Tuning a nanobody against a Curtobacterium mRNA interferase

The target was an mRNA interferase from Curtobacterium sp. Leaf261. Its binding site combined helices, loops and a short stretch of strand, with hydrophobic side chains lying among charged and polar ones.

Target sequence: MVIRRGDVHWARLTQTDGLVKRRPVLVVQADRFNRSRIGSVLVVPLTSNTAAGEYPGNVFVPSSVSGLARDSVVTTPEVRSLQRHEVDERIAELPLSLVRDVDRGLRLVLGL

Starting nanobody sequence: QVQLVESGGGSVQAGGSLRLSCAASGYTDSIYIMAWFRQAPGKGDERVAVILTADGITNYADSVKGRFTISQDNAKNTVYLQMNSLKPEDTALYYCASYIRDPLGRTRQNWGQGTQVTVSS

Structure prediction before any mutation:
Amino acid sequence: MVIRRGDVHWARLTQTDGLVKRRPVLVVQADRFNRSRIGSVLVVPLTSNTAAGEYPGNVFVPSSVSGLARDSVVTTPEVRSLQRHEVDERIAELPLSLVRDVDRGLRLVLGL
Amino acid sequence: QVQLVESGGGSVQAGGSLRLSCAASGYTDSIYIMAWFRQAPGKGDERVAVILTADGITNYADSVKGRFTISQDNAKNTVYLQMNSLKPEDTALYYCASYIRDPLGRTRQNWGQGTQVTVSS
């Protein structure tokens, strides 16, 4: 399976209660790392709670471009490191303009 | 702040065509998504078309796919909805929405007042 920055995938995420749920995630790891032998992938989850789009740095994504059933928000503070085997099938490639918005949000929330 | 003004609505026979316009003014550089919605009497809102303004990528509701086309003229800060092969069930108040990103990175929605489309059998 090819993992690229800016792609939306299903992934198995461990929640705070210890249960694993299948959630949509955006790959934010640079492609030179994605093409390497590194076993981990940096991702950001998407939530269908669209009110989250009102928080600074978060990015609203219409269902028409995410491939998901509902509108969603990329929650930029929630950067996660997953093992490659926890990343499942690709759903969509985000348009570059929205990836750029995520980049700005990541810089904001990470203080870069 | 962004202001949106729709125009081009009216009455038409089934099978006919109309072209709606949505003119944006104000902080239009902050707009990254434009959409057309419709509300028929007694029904909820339906998003019929979406355009990402920077990339020009479009998408449509299944109910209008193949009949409606969203397009943009960035020089005029205007989006259009070309509606062909109109049906009586397309009768609705059509309004546009803009999705803007404020300087803090928050997403805000703005709505126009709408333009009425009536399709007679």
């Amino acid at each position: 399976m090819v993992i690229r920055r800016g792609d939306v995938h299903w992934a198995r995420l461990t929640q705070t209660d210890g249960l694993v749920k299948r959630r949509p995630v955006l790959v934010v790891q640079a492609d030179r790392f994605n093409r390497s032998r590194i076993g981990s992938v940096l991702v950001v989850p998407l939530t269908s709670n669209t009110a989250a789009g009102e928080y600074p740095g978060n990015v609203f994504v219409p269902s028409s471009v995410s491939g998901l059933a509902r509108d969603s928000v990329v929650t930029t503070p929630e950067v996660r490191s997953l093992q490659r085997h926890e990343v499942d099938e690709r759903i969509a490639e985000l348009p570059l303009s929205l990836v750029r918005d995520v980049d700005r949000g990541l810089r904001l929330v990470l203080g870069l | 702040q962004v202001q949106l003004v729709e125009s081009g609505g009216g009455s038409v026979q089934a099978g006919g065509s109309l072209r709606l316009s949505c003119a944006a003014s104000g902080y239009t550089d902050s707009i990254y998504i434009m959409a057309w919605f419709r509300q028929a009497p007694g029904k909820g809102d339906e998003r019929v078309a979406v355009i990402l303004t920077a990339d020009g990528i479009t998408n449509y509701a299944d109910s209008v796919k193949g009949r409606f086309t969203i397009s943009q003229d960035n020089a005029k800060n205007t989006v259009y909805l070309q509606m062909n092969s109109l049906k009586p069930e397309d009768t609705a108040l059509y309004y546009c929405a803009s999705y803007i990103r404020d300087p803090l990175g928050r997403t805000r929605q703005n709505w126009g007042q709408g333009t009425q489309v009536t399709v007679s059998s």

Residues are numbered sequentially along each chain, not by an antibody scheme. Every structure and every effect on binding described here came from computation, not experiment.

In the starting model, the binder's CDR1 lay against target Pro62 and Leu98, while CDR2 met Ser64 and the stretch from Pro95 to Leu98. CDR3 covered target Gly53 to Pro56 and reached Asn58, Phe60 and Asp101. Each new design was made from the incumbent, meaning the best design so far, and compared with it.

The first design carried L52F in CDR2, and the predicted outcome was a loss of affinity. Binder Leu52 had rested against target Pro95 and Leu98, but with phenylalanine the complex could not be modelled reliably. Both side chains are hydrophobic, so the larger, rigid ring may simply have been a poor fit. The starting nanobody remained the incumbent.

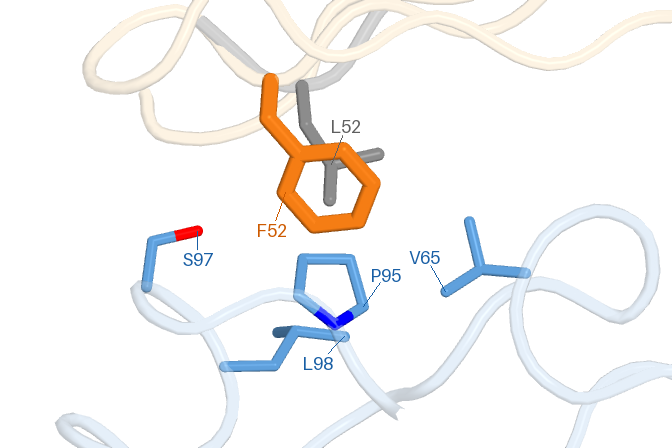
L52F, with the old side chain in gray, the new one in orange, and target Val65, Pro95, Ser97 and Leu98 in blue. Throughout, dashed lines are the polar contacts of just the one model drawn; the text follows the consensus of the predictions, so the two can differ.

With G105L in CDR3, computed affinity was higher than the incumbent's. Binder Gly105 had only grazed target Tyr55, Gly57 and Asn58, whereas leucine settled against Gly57, Arg104 and Leu108. A leucine can bury nonpolar surface against another leucine and against the hydrocarbon stem of an arginine, which probably accounted for the gain. This design became the incumbent.

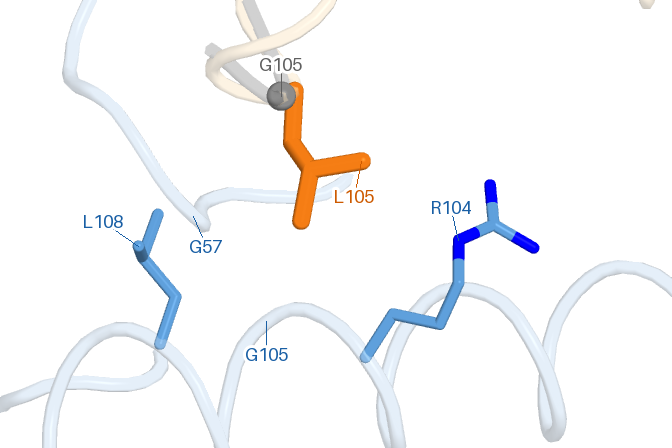
G105L beside target Gly57, Arg104, Gly105 and Leu108.

D55K in CDR2 sent predicted binding sharply downward. Binder Asp55 had hydrogen-bonded to both the backbone and the side chain of target Ser97, and the lysine design yielded no dependable binding geometry. Ser97 lies near the start of a helix, where exposed backbone amides often welcome a carboxylate. Lysine is longer, positively charged and unable to accept such bonds, a likely reason for the drop. Asp55 was kept.

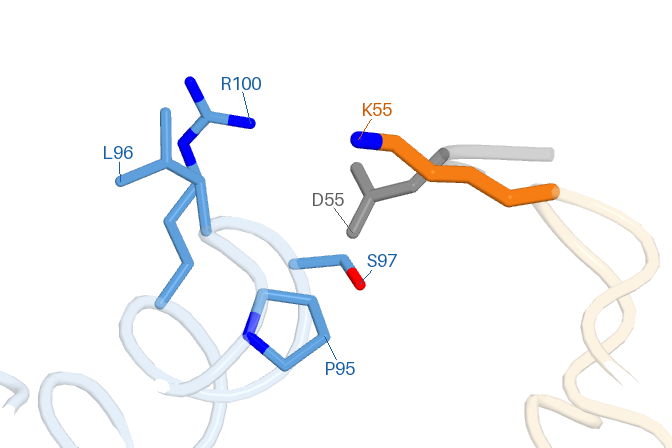
D55K near target Pro95, Leu96, Ser97 and Arg100.

For Y99L in CDR3, affinity was expected to sink below the incumbent's. Binder Tyr99 had packed against target Phe60, and after the mutation the nanobody's placement was uncertain. Leucine preserves hydrophobicity but lacks the reach and flat face of a ring, which this contact may have needed. The mutation was dropped.

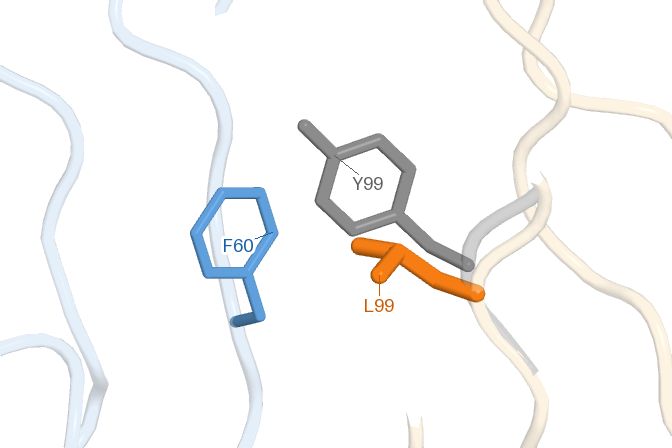
Y99L next to target Phe60.

Next to the incumbent, the Y32A design was predicted to bind about equally well. In CDR1, binder Tyr32 had leaned on target Leu98, while alanine made no lasting contact. Elsewhere, binder Arg101 gained a hydrogen bond to the backbone of target Phe60 and no longer sat near the like charge of target Arg104, and binder Leu104 met target Leu108. Either the tyrosine contributed little or these adjustments offset its loss. The incumbent stayed.

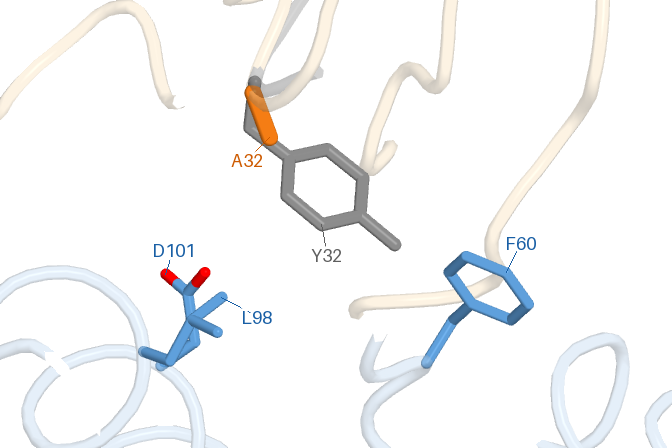
Y32A with target Phe60, Leu98 and Asp101.

For R106N in CDR3, the predicted outcome was a large loss of affinity. Binder Arg106 had lain along target Glu54, Tyr55 and Pro56, and no convincing complex emerged with asparagine. The shorter, neutral side chain probably could not span that surface, and it also gave up a positive charge near the acidic Glu54. Arg106 was retained.

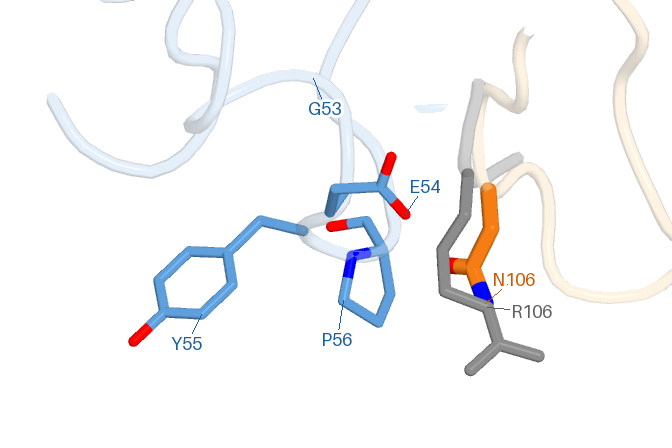
R106N alongside target Gly53, Glu54, Tyr55 and Pro56.

L52F was then applied to the incumbent carrying G105L, and computed affinity was much lower. Here binder Leu52 had touched target Val65 as well as Pro95 and Leu98, and phenylalanine again left the binding mode unresolved. A loss in two backgrounds strengthened the inference that this patch had little room for a ring. Leucine stayed.

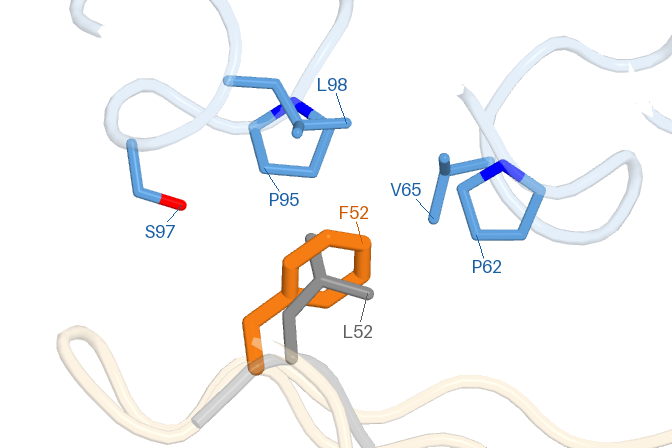
L52F among target Pro62, Val65, Pro95, Ser97 and Leu98.

Y32W in CDR1 moved predicted binding downward. The tyrosine had contacted target Leu98, but the tryptophan design gave no trustworthy structure to compare. Since alanine had been tolerated, excess bulk was a likelier cause than the removal of tyrosine itself. The mutation was not carried forward.

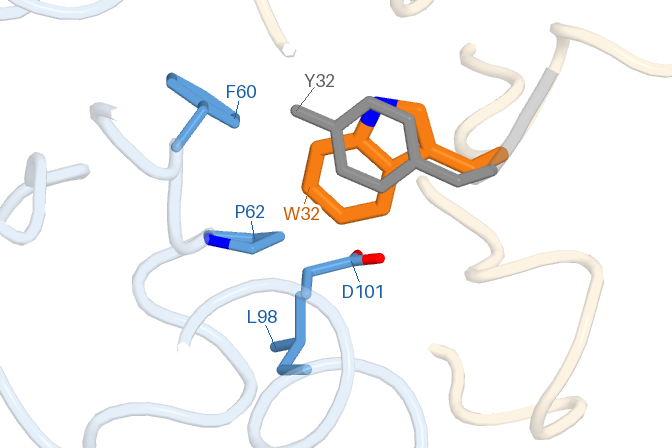
Y32W near target Phe60, Pro62, Leu98 and Asp101.

With I100N in CDR3, affinity was expected to stay roughly level with the incumbent's. Neither isoleucine nor asparagine made a persistent contact with the target. Even within a binding loop, a residue that does not engage the target can often change polarity with little consequence. The incumbent kept Ile100.

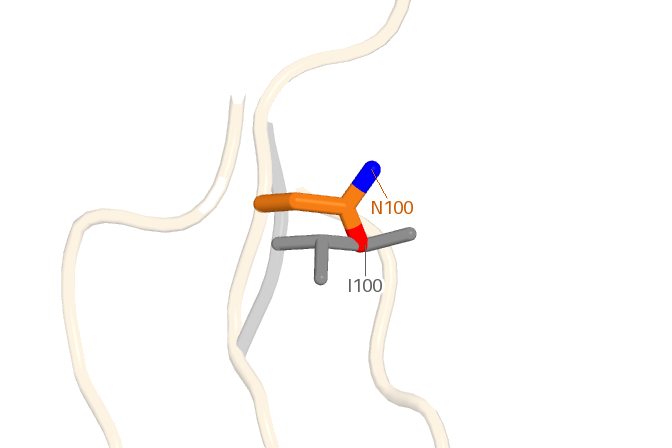
I100N, with no target residue close enough to be drawn.

Compared with the incumbent, the Y32R design was predicted to bind better. This CDR1 position traded its contact with target Leu98 for packing and a salt bridge with target Asp101, although it also approached the positive target Arg104. Binder Arg101 lost its own proximity to that charge and gained hydrogen bonds to the backbones of target Gly57 and Asp101, while binder Asp55 lost its bond to the backbone of target Ser97. Given the alanine and tryptophan results, charge pairing seemed a better explanation than size. The new incumbent was Y32R+G105L.

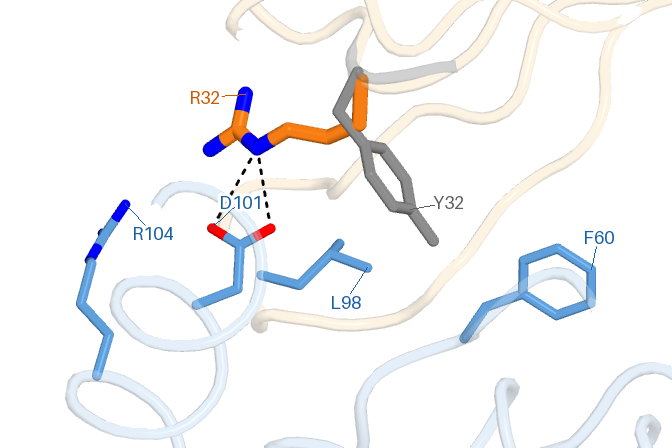
Y32R with target Phe60, Leu98, Asp101 and Arg104.

For L52V in CDR2, the prediction was essentially no change in affinity. Valine kept the contact with target Pro95 but no longer reached Val65 or Leu98. Meanwhile, binder framework residue Arg47 gained a hydrogen bond to target Ser63, and binder Asp55 packed against target Pro95 and recovered its bond to the Ser97 backbone. The interface apparently adjusted to a smaller side chain here more readily than to a larger one. The incumbent retained Leu52.

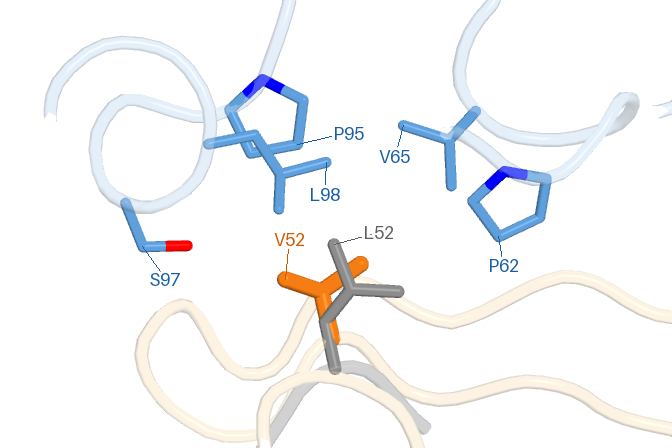
L52V among target Pro62, Val65, Pro95, Ser97 and Leu98.

With R101V in CDR3, modelled affinity was lower than the incumbent's. Binder Arg101 had hydrogen-bonded to the backbones of target Gly57, Asn58 and Asp101 and packed against the last of these, whereas valine merely brushed Asp101. Arginine can donate hydrogen bonds to several carbonyls at once and a valine side chain can donate none, which plausibly explained the loss. The arginine was kept.

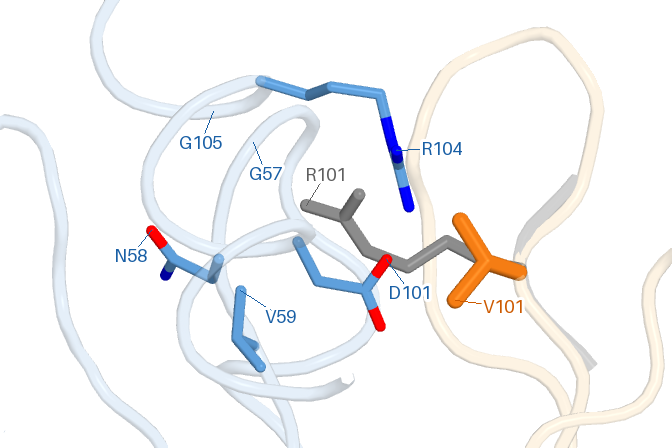
R101V near target Gly57, Asn58, Val59, Asp101 and Arg104.

L105G, which restored the starting CDR3 residue, shifted predicted binding downward. A backbone-to-backbone hydrogen bond with target Gly57 survived, but the packing against target Arg104 and Leu108 disappeared. Binder Arg101 also lost its bond to the backbone of target Asp101. The reversal supported the view that the leucine side chain itself was useful, and it stayed.

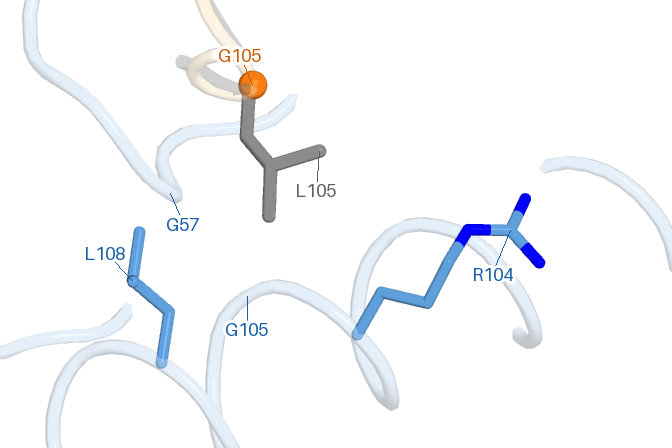
L105G beside target Gly57, Arg104, Gly105 and Leu108.

For L105R at the same position, affinity was expected to fall far below the incumbent's. Leucine had packed against target Arg104 and Leu108, but with arginine the nanobody could not be placed with any certainty. A positive charge beside another arginine and a hydrophobic residue was probably unfavorable, suggesting that bulk helped here only with suitable chemistry. The incumbent was unchanged.

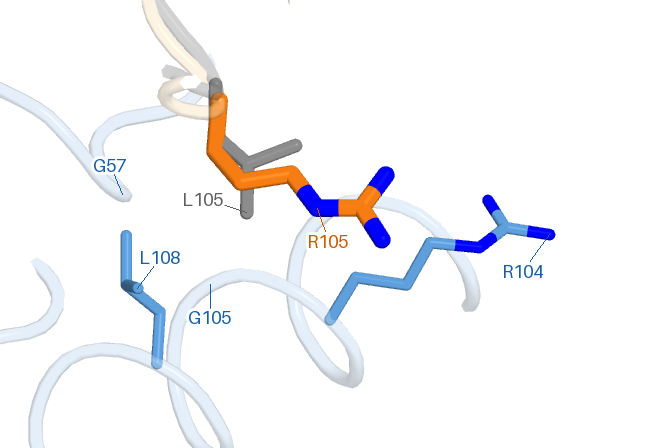
L105R beside target Gly57, Arg104, Gly105 and Leu108.

Next to the incumbent, the N59K design was modelled as binding better. In CDR2, binder Asn59 had rested on target Ser64, and lysine kept that contact while extending to Val65. Binder Asp55 also regained its hydrogen bond to the backbone of target Ser97. No salt bridge appeared, so the benefit may have come from lysine's long hydrocarbon stem more than its charge. N59K joined the incumbent.

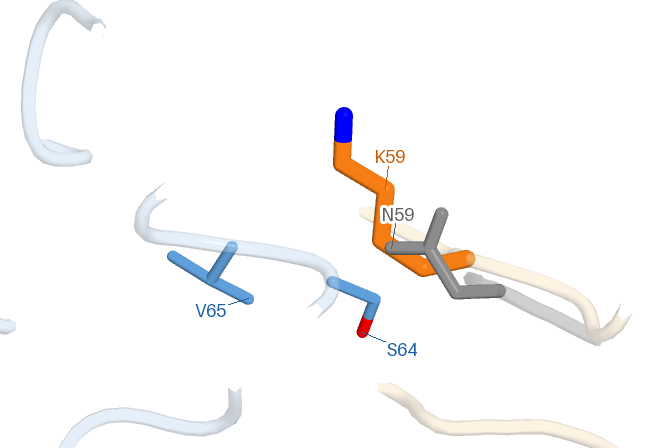
N59K next to target Ser64 and Val65.

For L104M in CDR3, the predicted outcome was no appreciable change in affinity. Leucine and methionine both only skimmed target Pro56, Gly57 and Leu108. Exchanging similar nonpolar side chains at such a loose contact presumably altered little, and the mutation was not adopted.

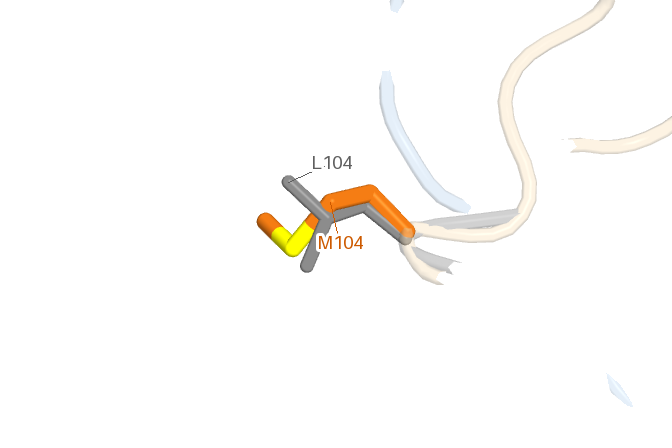
L104M, with no target residue close enough to be drawn.

The best design overall was Y32R+N59K+G105L. It was predicted to bind far better than the starting nanobody, and its interface was modelled with confidence.

Final nanobody sequence: QVQLVESGGGSVQAGGSLRLSCAASGYTDSIRIMAWFRQAPGKGDERVAVILTADGITKYADSVKGRFTISQDNAKNTVYLQMNSLKPEDTALYYCASYIRDPLLRTRQNWGQGTQVTVSS

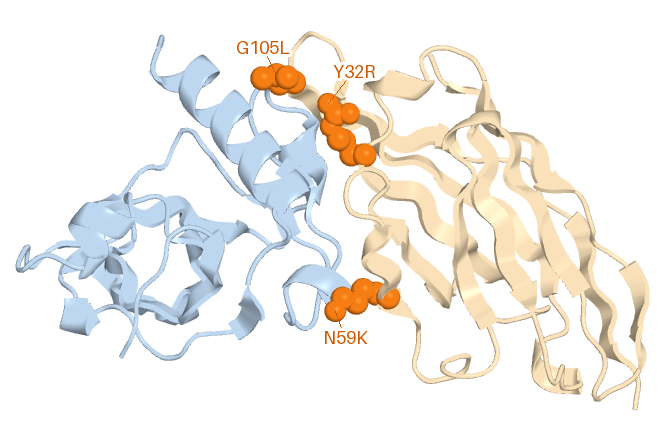
The whole final complex, with the target in pale blue, the binder in pale orange and the side chains of Y32R+N59K+G105L as orange spheres.

For this target, the predictions favored an arginine at binder position 32 to pair with target Asp101, a leucine at 105 to cover target Arg104 and Leu108, and a long side chain such as lysine at 59 to reach target Ser64 and Val65. They also favored keeping binder Asp55 as a hydrogen-bond acceptor for target Ser97, binder Tyr99 as an aromatic partner for target Phe60, binder Arg101 as a donor to the target backbone, and binder Arg106 along target Glu54 and Pro56. Each of those four was compared with only one alternative. Binder position 52 suited a modest aliphatic residue, either leucine or valine, while positions 100 and 104 were indifferent to the mutations tried. Binder Ile33, Arg47, Ile57 and Thr107 also contacted the target but were never varied.

The predictions argued against larger rings at binder positions 32 and 52, lysine at 55, either glycine or arginine at 105, and shorter replacements that gave up the ring at 99 or the arginines at 101 and 106.